Engineer: A tryptophan at the very end of the target chain forms part of this site. The target is an HTH marR-type domain-containing protein, and its partner is a 94-residue minibinder.

Target: MQNSEALSLSFALLATAGELVRRINDGVVARGHEGKSAYGFAFTRIAAGGATVSEVAVHLGVTKQAASQLVDELVRKGYVERRPHPRDARARLLVLTELGWANTRAAEEAAADVVREWSAVLGEAEVAELGRQLLRIAPKGPIRPSW

Starting binder: MTIEELLDRLENEDYVSSSDFQYVFKEIVSRLRSGEISKSEAKKYLSRLISLFSSMLADFLYLNSDSPMDDEQFKRAEESKDLLKEMKEYLSKQ

Modelled complex:
């Protein structure tokens, strides 16, 4: 691949990701929920079997103290609750409430709408392959999302 | 609890609020005034506290950068900026 093609690919990826985030947030709002990207990324981590504040911090690529403040807000708004952690008495396990799951489902539906549009342009098999290939190169550690 | 232990809690515990930072700041000031800690120790503790709080505030602003803040988020952001300024001004006078 030529250097100019690599740069063009980079800009296309960044532009597509920015549009995706905007469309998901707008779709969550259209479904009657708060469409804040930080909420969506936190819910995604917590939905995967629960999480500690430290695990949320790692997932978002932020300080534990900032994650603690975000989680406190999510608990106060009724999206998240704290439970005793089964393996660490000094930690709480964060889980989604019914409201947190409803927001998560709204985000999933909004994302599905965007991906359906991509499938209409690219083809379903091509979008599925794109997803598989992106997962092969995606960072496995902390992700500090651009928004 | 020692100031060192209070700072360690701020760094390591999962449930940390802005009032926890303000509490540690007030404890450092109080113990410096009483002579329990030296000016050199107070400067070291204040620098560590300010560094941690500044990093937290930067990340809080980042997490709220893609949408307008609601009233509570805006109030929290402004209170945090004010506390950071107060701590930095206090340190500069020591």
């Amino acid at each position: 691949m030529q250097n100019s093609e690599a740069l063009s690919l980079s800009f296309a990826l960044l532009a597509t990701a920015g549009e995706l985030v905007r469309r998901i947030n707008d779709g969550v709002v259209a479904r009657g929920h708060e469409g804040k990207s930080a909420y969506g990324f936190a819910f995604t981590r917590i939905a995967a079997g629960g999480a500690t504040v430290s695990e949320v911090a790692v997932h978002l690529g932020v300080t534990k103290q900032a994650a603690s403040q975000l989680v406190d807000e999510l608990v106060r708004k009724g999206y998240v609750e704290r439970r005793p952690h089964p393996r660490d008495a000094r930690a709480r396990l964060l889980v989604l409430t019914e409201l947190g799951w409803a927001n998560t489902r709204a985000a999933e539906e909004a994302a599905a709408d965007v991906v359906r549009e991509w499938s209409a342009v690219l083809g379903e098999a091509e979008v599925a392959e794109l997803g598989r290939q992106l997962l092969r190169i995606a960072p496995k550690g902390p992700i500090r999302p651009s928004w | 609890m020692t100031i060192e232990e209070l700072l360690d809690r701020l760094e390591n515990e999962d449930y940390v609020s802005s009032s926890d930072f303000q509490y540690v700041f007030k404890e450092i000031v109080s113990r410096l005034r009483s002579g329990e800690i030296s000016k050199s120790e107070a400067k070291k503790y204040l620098s560590r506290l300010i560094s941690l709080f500044s990093s937290m505030l930067a990340d809080f602003l980042y997490l709220n950068s893609d949408s307008p803040m609601d009233d509570e988020q805006f109030k929290r952001a402004e209170e945090s900026k004010d506390l950071l300024k107060e701590m930095k001004e206090y340190l500069s006078k020591q």

Analyst: All structures and outcomes here are computed, not measured. Swapped residues belong to the binder, and the residues they touch belong to the target.

Engineer: The first step puts aspartate in place of Glu11 and tyrosine in place of Asp70. Glu11's backbone hydrogen-bonds to Gln65, and Asp70 forms a salt bridge with Lys77. What happens?

Analyst: Predicted affinity is lower, so the start remains the parent sequence. Both interactions disappear, and either loss could be responsible.

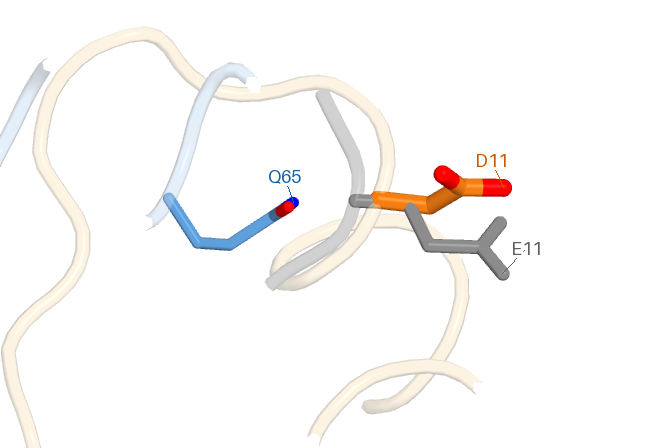
Aspartate in place of Glu11 near target Gln65, with the old side chain gray, the new orange and the target blue. The close-ups each come from a single predicted structure, whose polar contacts are dashed; the description keeps to bonds found in a majority of the models.

Engineer: Next come glutamine in place of Glu13, isoleucine in place of Phe21, aspartate in place of Glu72 and histidine in place of Arg76. Glu13 grazes Lys64, Phe21 touches Gln65, and the other two lie near target Arg76.

Analyst: Predicted affinity is about unchanged, and the parent sequence stays. New hydrogen bonds to Gln65 and Gln69 may offset those lost to Lys64 and Ser54.

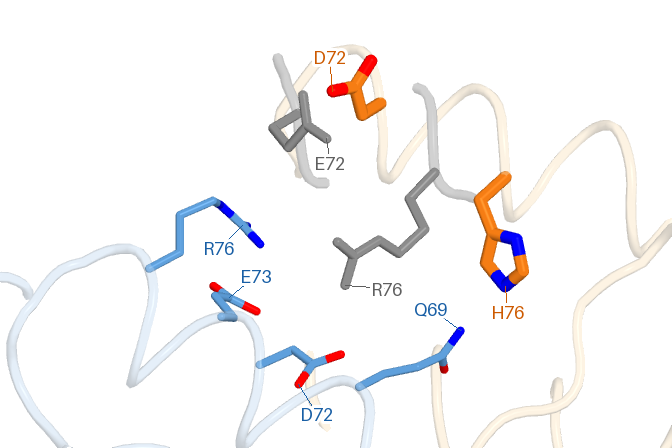
Histidine in place of Arg76 and aspartate in place of Glu72, near target Gln69 and Arg76.

Engineer: What about glycine in place of Asn12, whose backbone bonds to Lys64, and histidine in place of Tyr62, which lies against Val62, Arg144, Pro145 and Trp147?

Analyst: Predicted binding is similar, and neither swap is kept. Glycine preserves the backbone bond. Histidine holds only Arg144 and Pro145, apparently enough here.

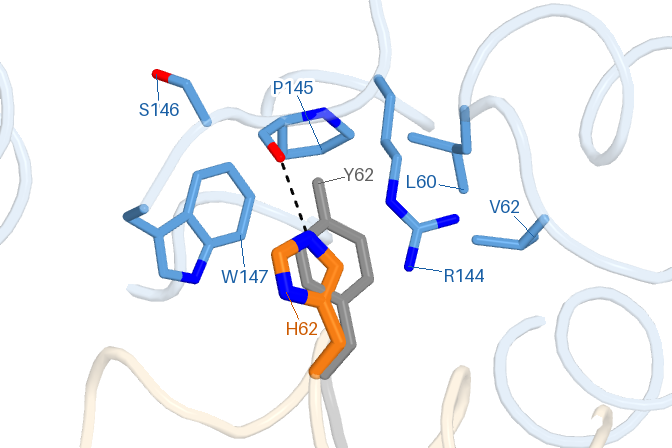
Histidine in place of Tyr62, beside target Arg144, Pro145 and Trp147.

Engineer: Now take phenylalanine in place of Met56, leucine in place of Tyr62, glutamine in place of Asp66 and glutamate in place of Ser67. Met56 touches Gln65, Ala66 and Gln69, loop residue Asp66 bonds to Asn25 and Ser37, and Ser67 grazes Lys36.

Analyst: This is a poorer predicted binder. Phe56 keeps the same partners and Glu67 takes over Asp66's bonds, but Leu62 retains only Arg144. A looser hold on the target's tail may contribute.

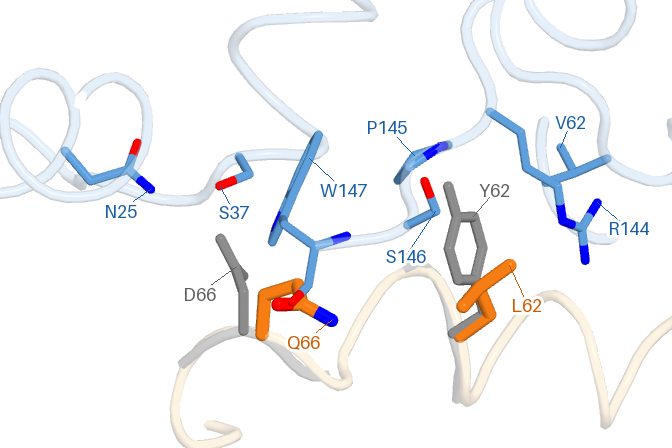
Leucine in place of Tyr62 and glutamine in place of Asp66, near target Ser37, Arg144 and Trp147.

Engineer: And asparagine in place of Leu10, glutamine in place of Tyr15, isoleucine in place of Ser55 and methionine in place of Leu63? Leu10's backbone bonds to Gln65, Tyr15 meets Val53, Arg82 and Arg92, Ser55 skims Thr63, and Leu63 nestles among Ala38, Val62, Ala66, Leu70 and Trp147.

Analyst: Predicted affinity is much lower. Asn10 and Met63 keep their partners and Ile55 rests against Thr63, but Gln15 largely leaves the arginines, one plausible cause.

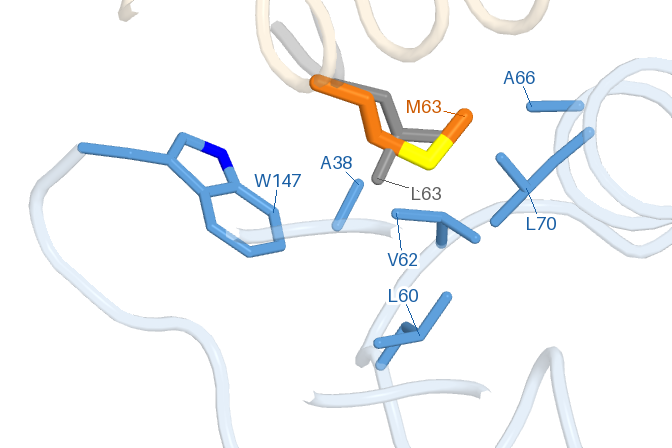
Methionine in place of Leu63, among target Ala38, Val62, Ala66 and Leu70.

Engineer: What of glutamate in place of Ser18, which bonds to Gln69, and phenylalanine in place of Leu52, which touches Gln65?

Analyst: The pair is computed to be unfavorable. Phe52 still meets Gln65, but Glu18 loses its partner and binder Val16 loses its backbone bond to Ser68. The larger side chains may displace that loop.

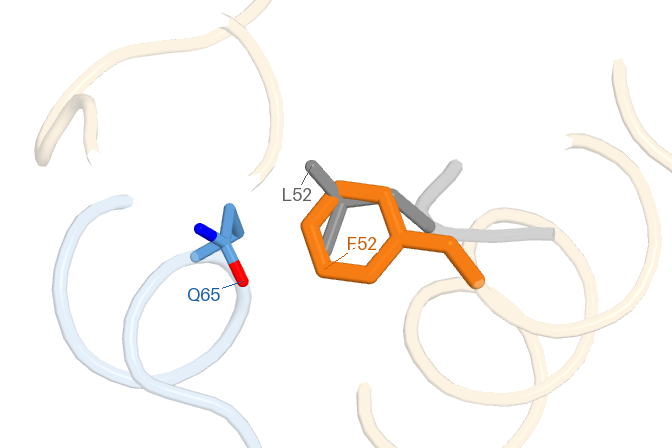
Phenylalanine in place of Leu52, beside target Gln65.

Engineer: Next are glutamate in place of Tyr15, the loop residue against Arg82 and Arg92, and serine in place of Lys44, which has no lasting target contact.

Analyst: Predicted affinity is higher, and this becomes the parent sequence. Glu15 forms salt bridges with both arginines on the target's strands. Ser44 stays off the interface, so charge pairing is the likelier explanation, though the swaps are not separated.

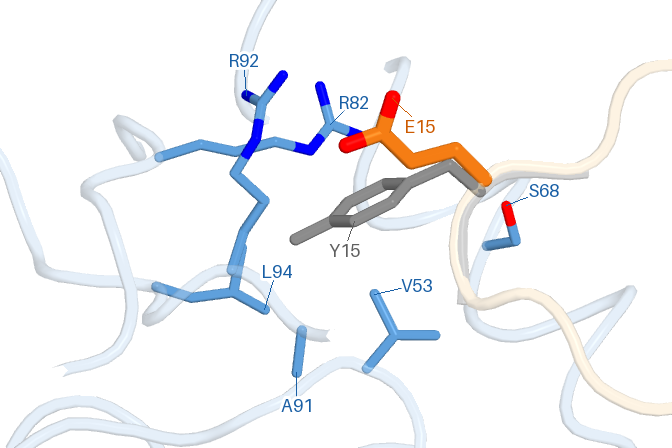
Glutamate in place of Tyr15, near target Arg82 and Arg92.

Engineer: Then come glycine in place of that Glu15, serine in place of Asp66, leucine in place of Arg76 and serine in place of Glu86. Binder Arg76 now bonds to Gln69, while Glu86 has no regular partner.

Analyst: The design is predicted to bind much worse. Both arginine bridges vanish, as do these positions' bonds to Asn25, Ser37 and Gln69. The polar losses probably add up.

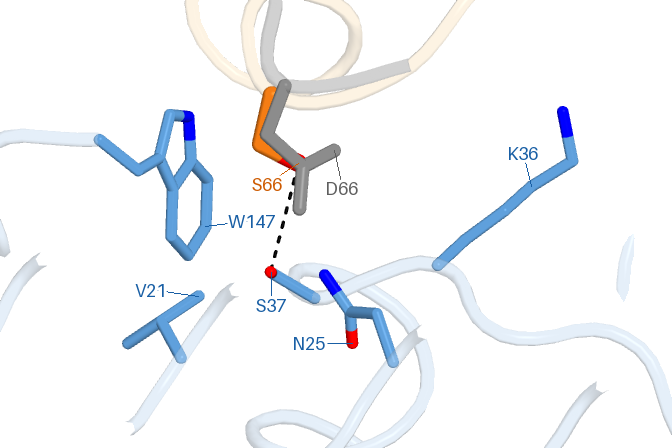
Serine in place of Asp66, near target Asn25, Ser37 and Trp147.

Engineer: How about valine in place of Tyr62 and proline in place of Asp66? Both old residues touch Trp147.

Analyst: That is computed to be strongly unfavorable. Val62 hardly reaches the tail, and Pro66 meets Trp147 without bonding to Asn25 or Ser37. Lost reach and lost polarity may both matter.

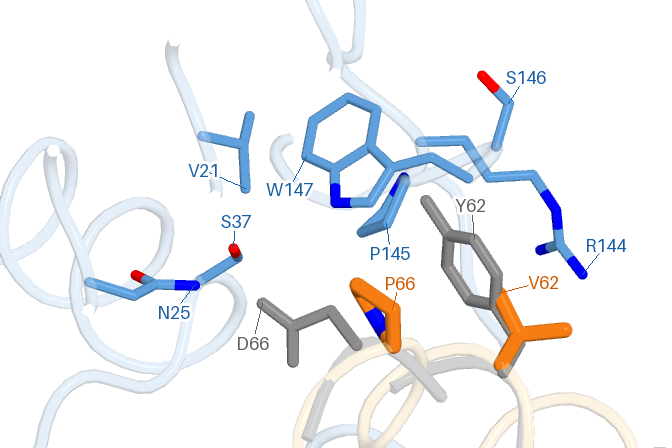
Valine in place of Tyr62 and proline in place of Asp66, near target Ser37, Pro145 and Trp147.

Engineer: Consider tryptophan in place of Phe21, glutamine in place of Asp66, glutamate in place of Asp70 and tyrosine in place of Glu72. Their target neighbors include Gln65, Ser37, Lys77 and Arg76, respectively.

Analyst: Predicted affinity is far lower. Glu70 adds a bridge to Lys36, but Gln66 leaves Asn25 and Ser37 for Trp147, which loses contact with binder Tyr62 and Ser65. That rearrangement may contribute.

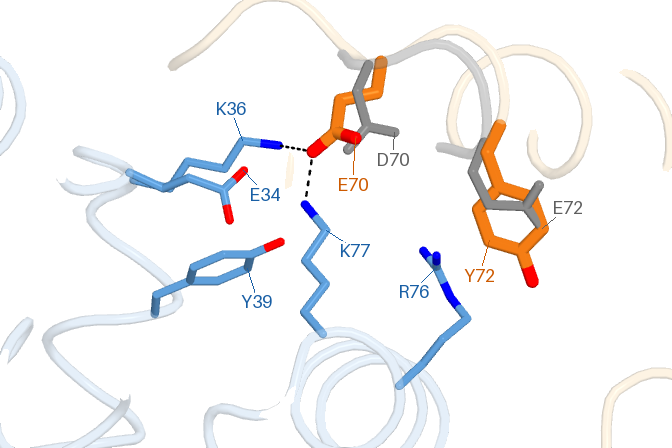
Glutamate in place of Asp70 and tyrosine in place of Glu72, near target Lys36, Arg76 and Lys77.

Engineer: In the third helix, what about histidine in place of Asp59 and isoleucine in place of Leu63? Asp59 bonds to Thr63 and pairs with Arg144, while Leu63 fills its hydrophobic patch.

Analyst: This is a much poorer predicted binder. His59 lacks the salt bridge, and Ile63 touches only Leu70. Both charge and side-chain branching could be involved.

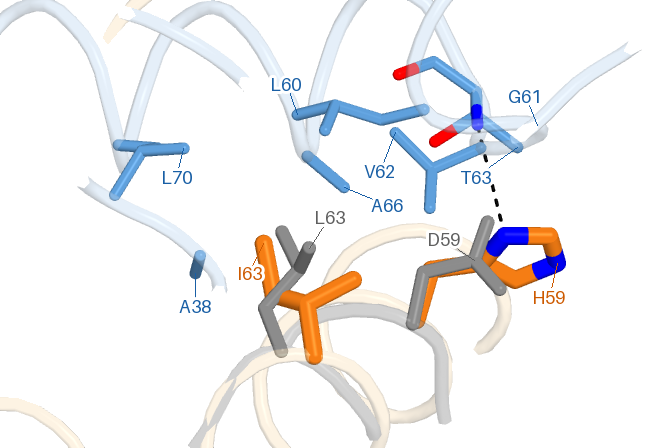
Isoleucine in place of Leu63 and histidine in place of Asp59, near target Val62, Thr63 and Leu70.

Engineer: Now take aspartate in place of Asn12, threonine in place of both Ser17 and Ser18, and tyrosine in place of Phe60. Asn12's backbone bonds to Lys64. The others only brush Gln69, with Phe60 also skimming Ala66.

Analyst: The set is computed to be favorable, and all four enter the parent sequence. Tyr60 lies against Gln69 and Glu73 and hydrogen-bonds to the latter, while the other three keep their contacts. Binder Glu72 and Arg76 gain bridges to target Arg76 and Asp72. The added hydroxyl plausibly helps, but its effect is not isolated.

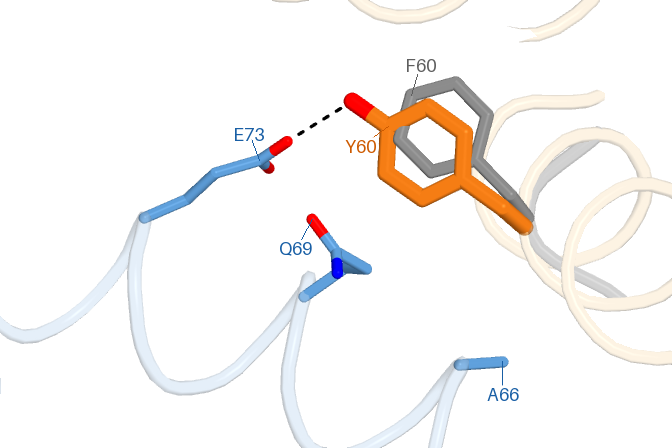
Tyrosine in place of Phe60, beside target Ala66, Gln69 and Glu73.

Engineer: What follows from methionine in place of Asp14, serine in place of both Asp59 and Asp66, and tyrosine in place of Asp70? Asp14 bonds to Ser54 and pairs with Lys64, and the others engage Arg144, Ser37 and Lys77.

Analyst: Predicted binding is far worse. No reliable arrangement of the complex emerges, so new contacts cannot be read. Removing four carboxylates probably costs too many polar anchors.

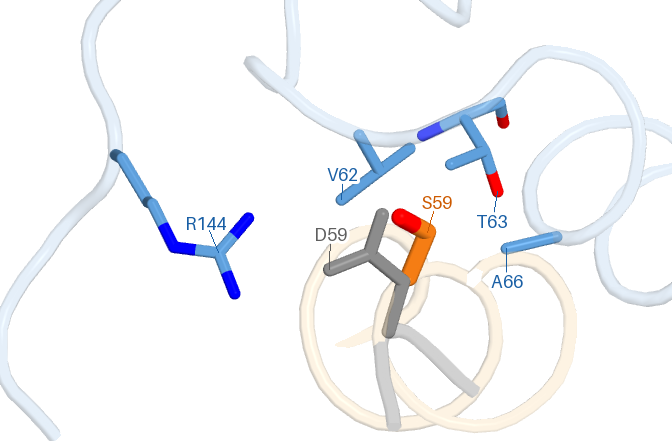
Serine in place of Asp59, overlaid on the parent sequence's pose near target Thr63 and Arg144.

Engineer: Next are histidine in place of Leu10, lysine in place of Glu15, alanine in place of Thr18 and phenylalanine in place of Tyr62. These face Gln65, the arginine pair, Gln69 and the tail, respectively.

Analyst: Predicted affinity is much lower. His10 and Lys15 disengage, and Phe62 touches the tail without hydrogen bonds. The arginines likely repel lysine, compounding the other losses.

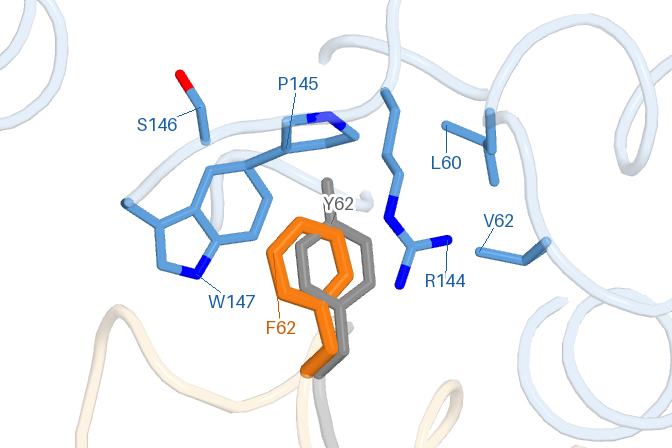
Phenylalanine in place of Tyr62, beside target Arg144, Pro145 and Ser146.

Engineer: And asparagine in place of each of Thr18, Tyr60 and Ser65, with tryptophan in place of Phe21? Tyr60 bonds to Glu73, Phe21 meets Gln65, and Thr18 and Ser65 graze Gln69 and Trp147.

Analyst: The combination is computed to be very unfavorable. Asn60 bonds to Gln69 and Asn65 to Trp147, but these gains may not repay losing the ring against Glu73.

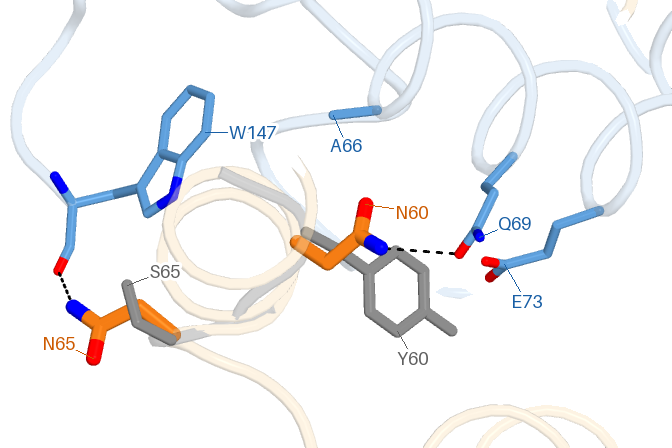
Asparagine in place of Tyr60 and of Ser65, near target Gln69, Glu73 and Trp147.

Engineer: What about proline in place of Glu15, glutamate in place of Asp59, isoleucine in place of Met69 and threonine in place of Glu72? All three acids pair with target arginines, whereas Met69 has no stable partner.

Analyst: It is a far poorer predicted binder. Those bridges all go, even though Glu59 keeps its charge, suggesting that length matters there. Binder Asp14 also loses its polar contacts, perhaps because proline reshapes the loop.

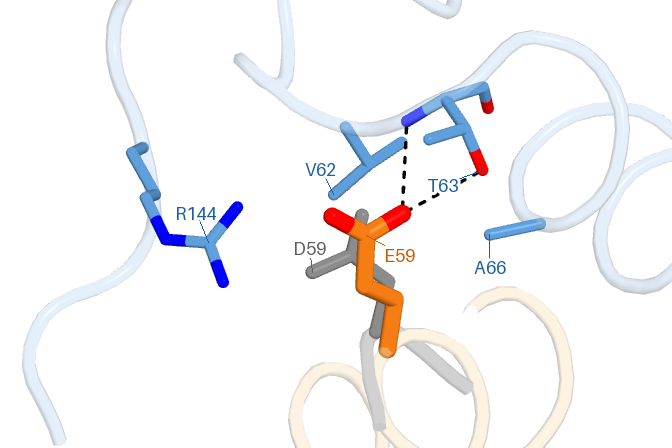
Glutamate in place of Asp59, near target Thr63 and Arg144.

Engineer: Consider valine in place of Leu10, arginine in place of Thr17, glutamine in place of Asp66 and lysine in place of Arg76. The first three adjoin Gln65, Gln69 and Ser37, and binder Arg76 engages Gln69, Asp72 and Glu73.

Analyst: Predicted affinity hardly moves, and the parent sequence stays. Gln66 touches Ser37 and Trp147 without hydrogen bonds, and Lys76 keeps only a bond to Gln69. The contacts don't explain this tolerance.

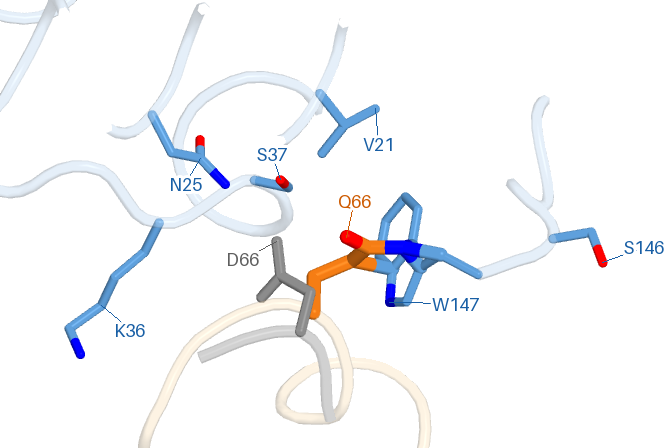
Glutamine in place of Asp66, near target Asn25, Ser37 and Trp147.

Engineer: How about asparagine in place of Leu10, arginine in place of Glu15, aspartate in place of Thr18 and glutamine in place of Phe21? Leu10 and Phe21 meet Gln65, Glu15 bridges the arginines, and Thr18 skims Gln69.

Analyst: This is predicted to bind much worse. Arg15 sits against the similarly charged Arg82, Gln21 disengages, and binder Val16 loses its backbone bonds. Repulsion is probably part of the cost.

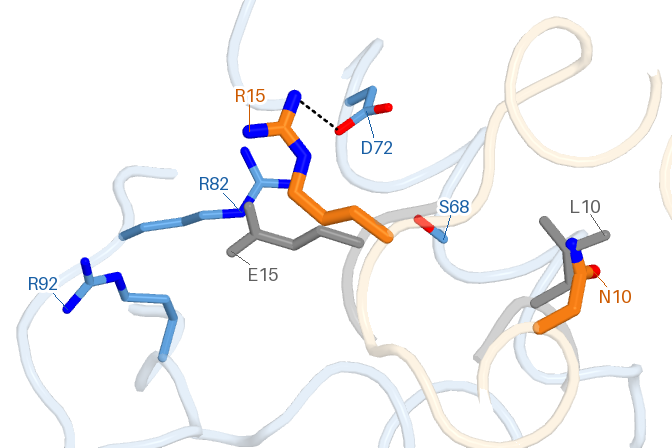
Arginine in place of Glu15 and asparagine in place of Leu10, with target Ser68, Arg82 and Arg92.

Engineer: Which design comes out best?

Analyst: The one from step twelve, carrying Asp12, Glu15, Thr17, Thr18, Ser44 and Tyr60. Its predicted affinity is far higher than the start's, and its interface is modelled with confidence.

Final binder: MTIEELLDRLEDEDEVTTSDFQYVFKEIVSRLRSGEISKSEAKSYLSRLISLFSSMLADYLYLNSDSPMDDEQFKRAEESKDLLKEMKEYLSKQ

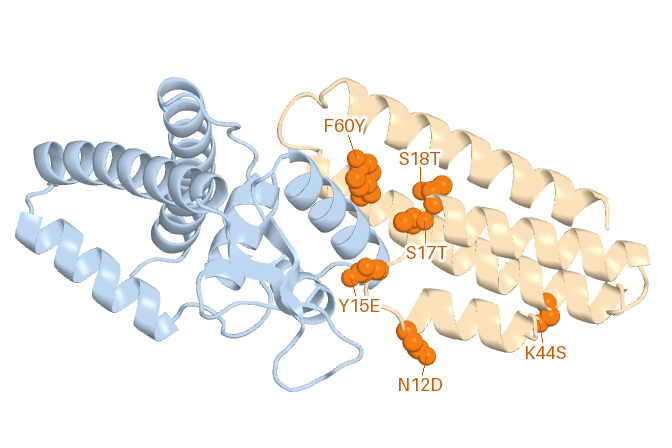
The final complex, with the target pale blue, the binder pale orange and side chains that differ from the start as orange spheres.

Engineer: What does this target want from a binder?

Analyst: The predictions favor acids facing its basic residues: binder Asp14 at Lys64, Glu15 at Arg82 and Arg92, Asp59 at Arg144 and Asp70 at Lys77. Along the binder's third helix, they favor tyrosine at 60 to reach Glu73, a hydrogen-bonding ring at 62 against the tail, and leucine at 63 in the hydrophobic patch. Binder Asp66 suits Asn25 and Ser37, although one combination tolerates glutamine there.

They disfavor positive charge or loss of the acid at 15, aliphatic residues at 62, and replacing Asp59 or Leu63, even with close relatives. Every step combines swaps, so these preferences for single positions remain inferences.